Reading a nanobody interface on a PIN domain protein

A histidine, able both to stack against other side chains and to form hydrogen bonds, sits at the end of an early helix in our target, a PIN domain protein from Methyloversatilis.

The target sequence: MRILLDTHVIIWLAHAPGKVAVRTRERISDPASTIYISPVSIWEMTIKCGIGKLDLGSDVAGFARAAYLELAALDLPLALDHFRHLAELPLHHHDPFDRLLFAQARSEALCFATADNAFDAYGDAGVTMLRC

The starting binder, a nanobody of 120 residues: EVQLVESGGGVVQPGGSLRLSCAASGFTVSDYNMSWVRQAPGKGPEWVSSIISGDGLTYYADSVKGRFTISRDNSKNTLYLQMNSLRPEDTALYYCARERAFGLFGSDKSSQGTLVTVSS

Predicted complex (target, then binder):
Amino acid sequence: MRILLDTHVIIWLAHAPGKVAVRTRERISDPASTIYISPVSIWEMTIKCGIGKLDLGSDVAGFARAAYLELAALDLPLALDHFRHLAELPLHHHDPFDRLLFAQARSEALCFATADNAFDAYGDAGVTMLRC
Amino acid sequence: EVQLVESGGGVVQPGGSLRLSCAASGFTVSDYNMSWVRQAPGKGPEWVSSIISGDGLTYYADSVKGRFTISRDNSKNTLYLQMNSLRPEDTALYYCARERAFGLFGSDKSSQGTLVTVSS
């Protein structure tokens, strides 16, 4: 299974793994799964740490490096098609980071691991969701 | 040598309170993410609460939020769990753990555990 992690799932796997459902953690740890982390999540963490809304216990680059290593995650770089998909999304969700992550998942045909029920409004958008 | 030694378990009536302590040696507790985990008889481990290195942000399982408080005293290198409004379903072996950067693959050091029994 090819899985894109939303920003909160990355943080919860590090800080509060019990907030991620057992089934979802099992899917993420399965050796047959490919885990993706987007620079959009790194950007979101950088902004929130800089304004005092998030504490990662380390600098953002150190946290991100640990996440890539410990999760055996691949980088999911931004591509023009991701923005094409973003432009097509109805404005159900107002968080720009989460909207772009969802657009990346849709464009790349990835499963999207998230706890945000706001994505339920995109139920016909063709993205398989892993619920926390 | 890294060691975690917990204490404070016992028998308490429903609605009562207990405070668990976890003394750390061989590392500085504030440099790591630290957790309390419990295991009820016949069940798997259940994450209870975490406190994050550095600024000490705290996280709680929904089942204990508002009743339990995790804290640490850096001068004593000790982690605490204050448990209030205890219920019979809180009966479990409680242990503290030092977490890896990501807890997906388990903690790297745990204490032995202290039994908490909530019964009349």

Every structure here is computed, and every verdict on binding is predicted from the modelled interface rather than measured. Numbering runs sequentially along each chain and follows no antibody scheme. Residues belong to the binder unless marked as the target's.

The starting nanobody has no reliable placement on the target, so what does p.Asp55Ser do? Computed binding goes up sharply. The binder settles into position, with Ser55 just brushing target Gly57. That target loop carries its own aspartate, also numbered 55, so removing a negative charge may relieve repulsion. This mutant becomes the working design.

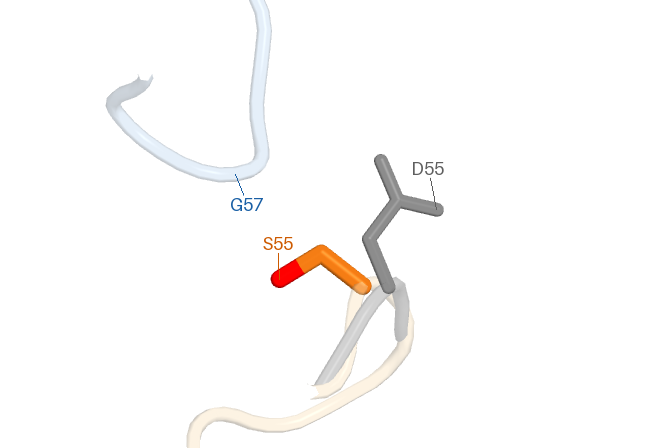
The p.Asp55Ser edit beside target Gly57, with the old binder laid onto the new pose, the old side chain in gray, the new in orange and the target in blue. Throughout, dashed lines are the polar contacts of just the one model drawn; the discussion ignores those that don't recur across predictions.

What follows from p.Ile52Lys, p.Ala101Ile, p.Gly103Ser and p.Leu104Gly together? The mutant is a far poorer predicted binder. In the working design, Ile52 rests on target His15, Ala101 on target Glu70, and Leu104 on target Leu13, Arg25 and Ser29, while Gly103 shares a backbone hydrogen bond with target Leu13. The mutant cannot be placed reliably. Lost hydrophobic contact is a plausible cause, but no single edit can be blamed.

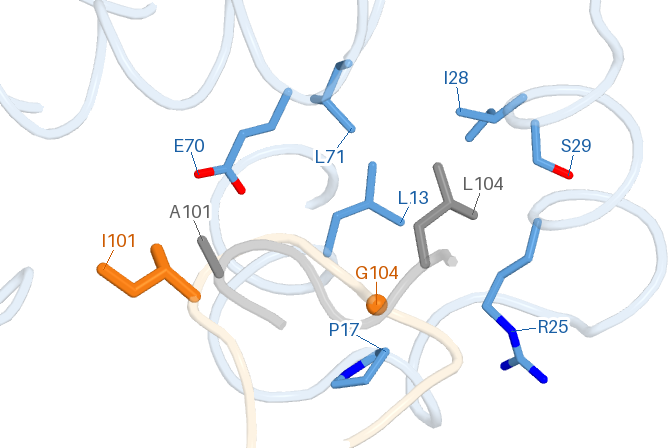
The p.Leu104Gly and p.Ala101Ile edits with target Leu13, Arg25, Ser29 and Glu70.

How do p.Tyr32Ala, p.Asn33Leu, p.Leu104Pro and p.Phe105Leu fare? Computed binding goes up, and all four are carried forward. Asn33 only grazes target Ala14 and His15, whereas Leu33 lies against the rings of target His15 and Pro17. Phe105 leans on target Ser29, while Leu105 meets target Val22, Arg25 and Glu26. Pro104 gives up most of the old leucine's contact, and position 32 makes no lasting contact either way.

Elsewhere, the backbone bond to target Leu13 passes from Gly103 to Phe102, Ala101 gains target Ala14, and Leu57 gains target Gly57. This suggests that the binder's long loop sits differently, an effect of the edits as a group.

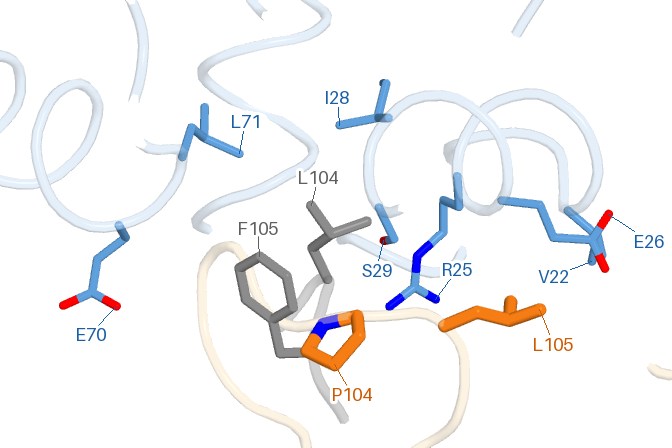
The p.Leu104Pro and p.Phe105Leu edits with target Val22, Arg25, Glu26 and Ser29.

What about p.Leu33His, p.Leu57Tyr, p.Gly103Ser and p.Leu105Phe? The set is expected to hurt badly. His33 keeps target His15 but loses target Pro17, and Tyr57 gives up the leucine's hold on target Asp55, Leu56 and Gly57. Position 103 still makes only glancing contact, and Phe105 keeps the same partners as Leu105. The losses seem to outweigh the gains, which include a hydrogen bond from Ser55 to target Asp55.

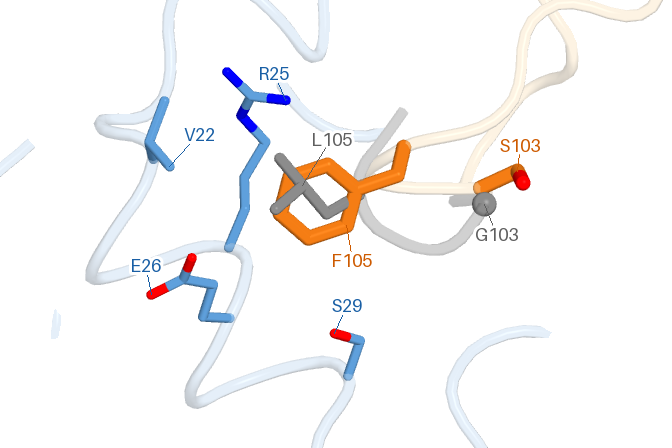
The p.Leu105Phe and p.Gly103Ser edits with target Val22, Arg25, Glu26 and Ser29.

Where do p.Ile52Ser, p.Tyr59Asn, p.Leu105Ile and p.Gly106Trp lead? Computed binding stays about level, so the working design stands. Ser52 trades packing on target His15 for a hydrogen bond. Asn59 bonds to that histidine's backbone but lacks the tyrosine's packing against it. Ile105 loses target Glu26, Trp106 finds no steady partner, and Glu99 gains a salt bridge to target Arg25. The gains and losses may simply cancel.

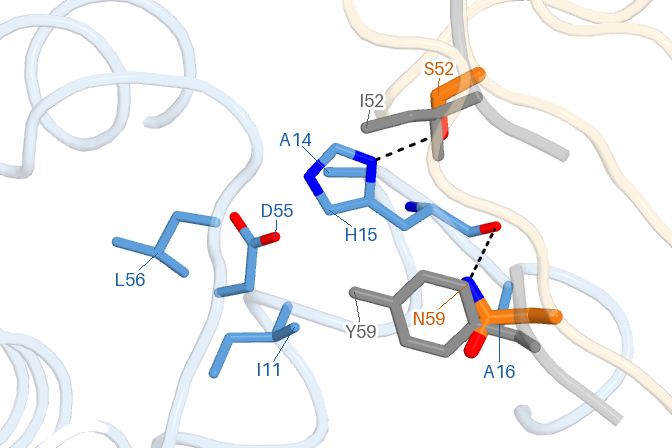
The p.Tyr59Asn and p.Ile52Ser edits with target Ala14, His15 and Ala16.

What happens with p.Leu33Phe, p.Ile52Leu, p.Tyr59Asp and p.Phe102Tyr? Computed binding goes down steeply, and no dependable pose remains. Leu33, Ile52 and Tyr59 all touch target His15 in the working design, while Phe102 lies among target Leu13, Ala14, Ala66, Ala67, Glu70 and Leu71. A hydroxyl may fit poorly in that largely nonpolar patch, though disturbing the histidine's partners could matter as much.

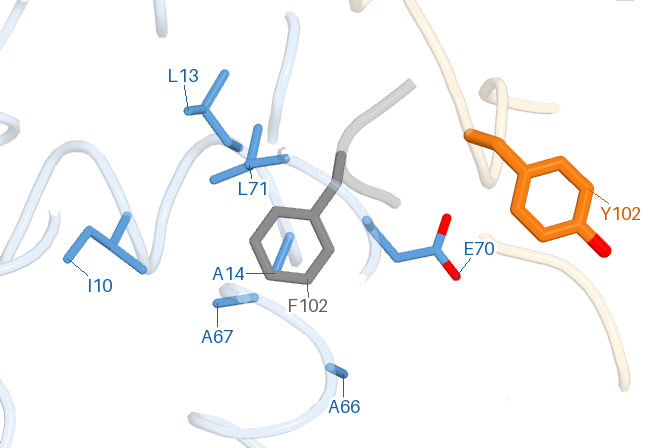
The p.Phe102Tyr edit laid onto the earlier design's pose, with target Leu13, Ala67, Glu70 and Leu71.

What does p.Ile52Thr do alone? Predicted binding is essentially unchanged, and the edit is not kept. Threonine rests on target His15 as isoleucine does, so a smaller branched side chain appears sufficient.

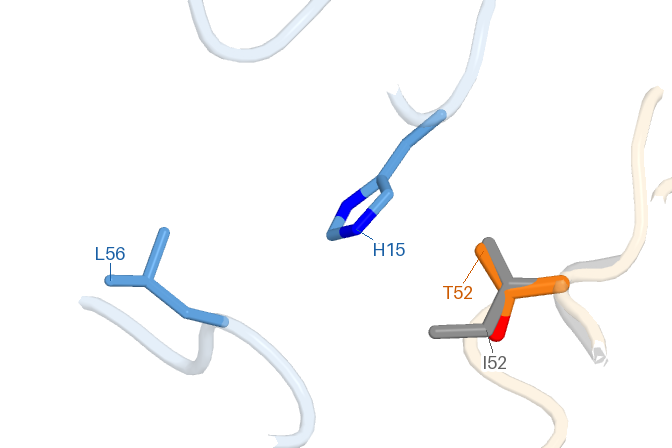
The p.Ile52Thr edit with target His15 and Leu56.

How does a mutant with p.Tyr59Asn, p.Ala101Leu, p.Leu105Trp and p.Gly106Trp compare? It is far inferior by the score. Asn59 keeps target Ala16 but loses target His15, and Trp105 leaves target Val22 and Glu26 for target Leu13 and Pro17. Leu101 still meets target Ala14, and position 106 remains unengaged. Leu33 also loses target His15, and Leu57 loses target Leu56 and Gly57, so the added bulk may displace the binder.

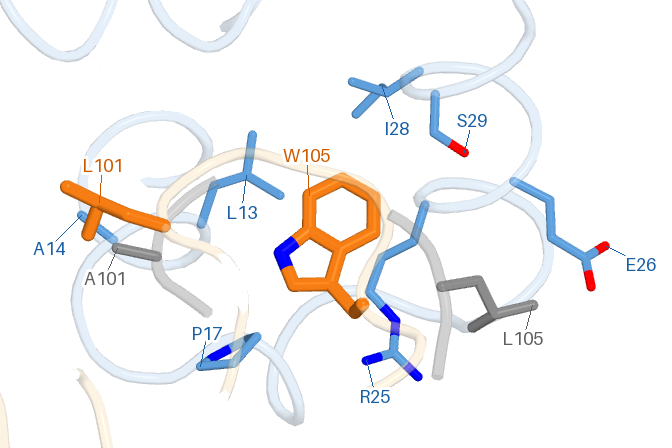
The p.Leu105Trp and p.Ala101Leu edits with target Leu13, Ala14, Pro17 and Arg25.

And p.Ala101Pro by itself? Computed binding hardly moves, so alanine stays. Proline touches target Ala14 just as alanine does. Ser50 gains a hydrogen bond to the backbone of target His15 while Leu57 loses target Gly57, perhaps an even trade.

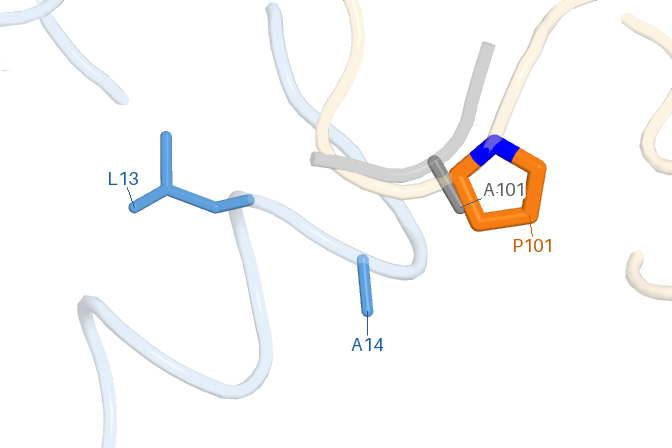
The p.Ala101Pro edit with target Leu13 and Ala14.

What comes of p.Ile52His, p.Ser55Glu, p.Ala101Ile and p.Gly103Glu? This is a much poorer predicted binder. With no trustworthy placement, the old contacts with target His15, Gly57 and Ala14 can no longer be traced. Glu55 restores a negative charge near target Asp55, which fits the repulsion idea, although the other edits cloud the comparison.

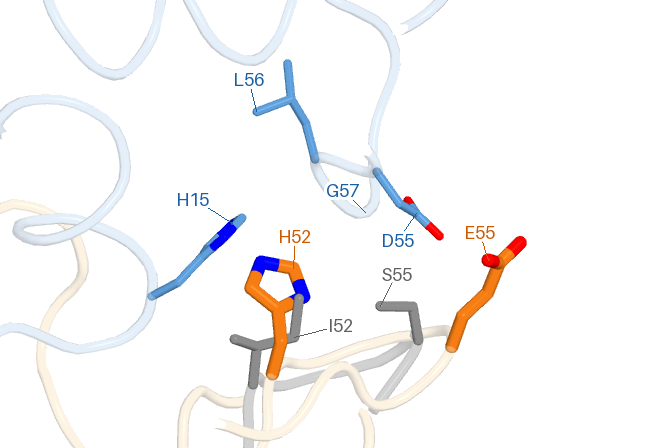
The p.Ile52His and p.Ser55Glu edits with target His15, Asp55, Leu56 and Gly57.

What is the effect of p.Leu33Asn, p.Ala101Lys, p.Pro104Gly and p.Leu105Phe? Computed binding goes far down, and the pose becomes uncertain. The mutant removes the leucines that cover target Pro17 and Val22, puts a charge at the position facing target Ala14, and swaps rigid proline for flexible glycine. Any of these could contribute.

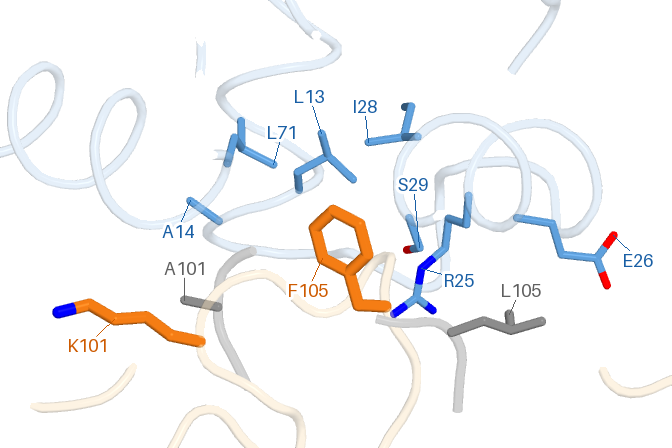
The p.Leu105Phe and p.Ala101Lys edits laid onto the earlier design's pose, with target Ala14, Arg25 and Glu26.

How does the design respond to p.Ile52Thr, p.Ser53Gly, p.Ala101Pro and p.Gly106Glu? It becomes a better predicted binder, and the working design takes all four. Positions 52 and 101 keep their partners, target His15 and Ala14, while 53 and 106 have no stable contact before or after. The contacts do not explain the gain. Since Thr52 and Pro101 each change little alone, it presumably comes from the other edits or from the combination.

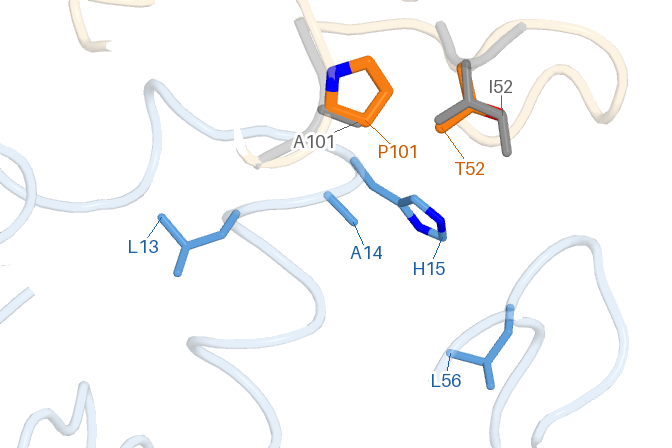
The p.Ala101Pro and p.Ile52Thr edits with target Leu13, Ala14, His15 and Leu56.

What does p.Phe102Leu bring? It is expected to hurt. Leucine keeps the backbone bond to target Leu13 and much of the packing, but misses target Phe63 and Ala66, both of which the ring now reaches. Asp62 also loses its salt bridge to target Lys19, and the backbones of Gly103 and Pro104 lose hydrogen bonds to target Arg25. The larger ring probably fills this space better and steadies the surrounding interface.

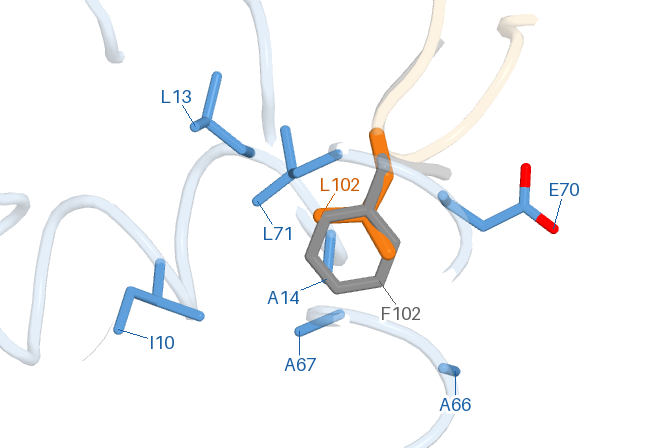
The p.Phe102Leu edit with target Leu13, Ala14, Ala66, Ala67 and Leu71.

What results from p.Leu33His, p.Ser50Tyr, p.Thr52Trp and p.Leu57Val? By the score, the mutant is far inferior, and it has no convincing pose. Small Ser50 and Thr52 already touch target Ala16 and His15, so large rings may lack room there. The leucines facing target Pro17 and Leu56 are replaced too, leaving the cause open.

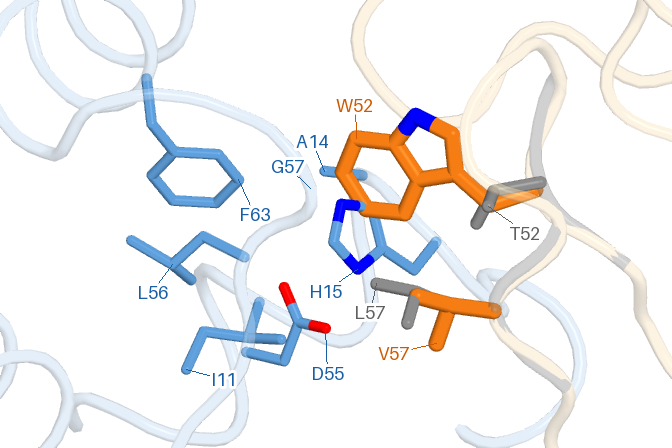
The p.Thr52Trp and p.Leu57Val edits laid onto the earlier design's pose, with target His15, Asp55, Leu56 and Gly57.

How do p.Leu33Met, p.Leu57Gln, p.Phe102Met and p.Leu105Tyr turn out? Computed binding goes down heavily, and the binder's position is unresolved. The edits replace hydrophobic partners of target Pro17, Leu56, Leu71 and Val22, respectively. More flexible or more polar side chains may match those surfaces less well.

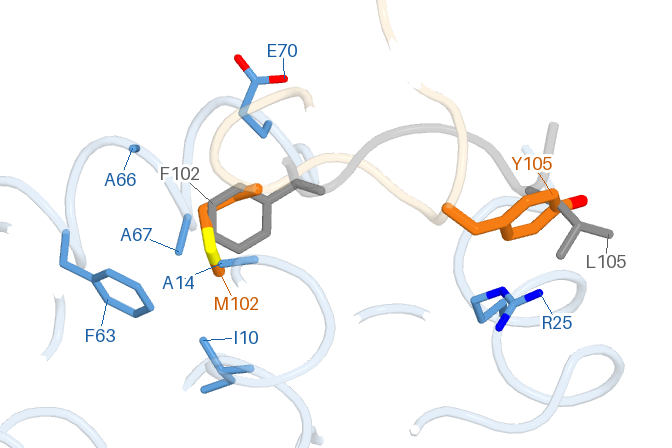
The p.Phe102Met and p.Leu105Tyr edits with target Ala14, Arg25, Phe63 and Glu70.

The best design overall, a far better predicted binder than the start, carries p.Tyr32Ala, p.Asn33Leu, p.Ile52Thr, p.Ser53Gly, p.Asp55Ser, p.Ala101Pro, p.Leu104Pro, p.Phe105Leu and p.Gly106Glu. Its interface is modelled with confidence.

Its sequence: EVQLVESGGGVVQPGGSLRLSCAASGFTVSDALMSWVRQAPGKGPEWVSSITGGSGLTYYADSVKGRFTISRDNSKNTLYLQMNSLRPEDTALYYCARERPFGPLESDKSSQGTLVTVSS

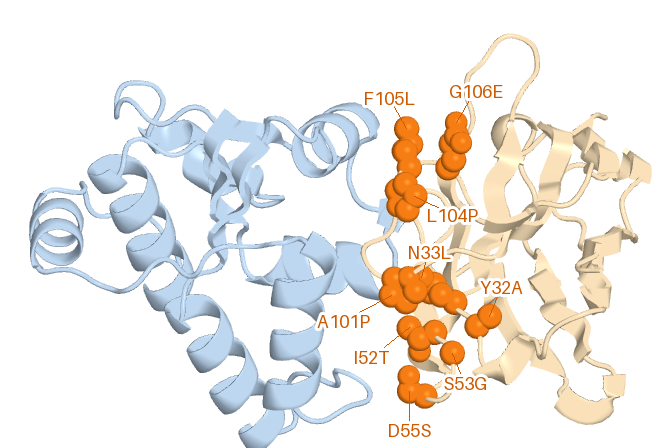
The whole final complex, with the target in pale blue, the binder in pale orange and side chains that differ from the start as orange spheres.

The predictions favor a binder that surrounds target His15 with a leucine at 33, a branched isoleucine or threonine at 52, and a tyrosine at 59 that both packs and hydrogen bonds. They favor phenylalanine over leucine at 102, between the target helices bearing Leu13 and Ala67, and a small neutral serine over aspartate at 55. These last two preferences rest on single edits and are the clearest.

Around that core, the favored model places Leu57 on the target loop from Asp55 to Gly57, Leu105 on target Val22 and Arg25, a compact residue at 101 on target Ala14, and Trp47 on target Ala16, Gly18 and Lys19. Salt bridges join Asp62 to target Lys19 and Arg100 to target Glu70. The predictions argue against negative charge at 55 and, less certainly because those edits come in groups, against large residues at 50, 52 and 101 or polar replacements for the leucines at 33 and 57.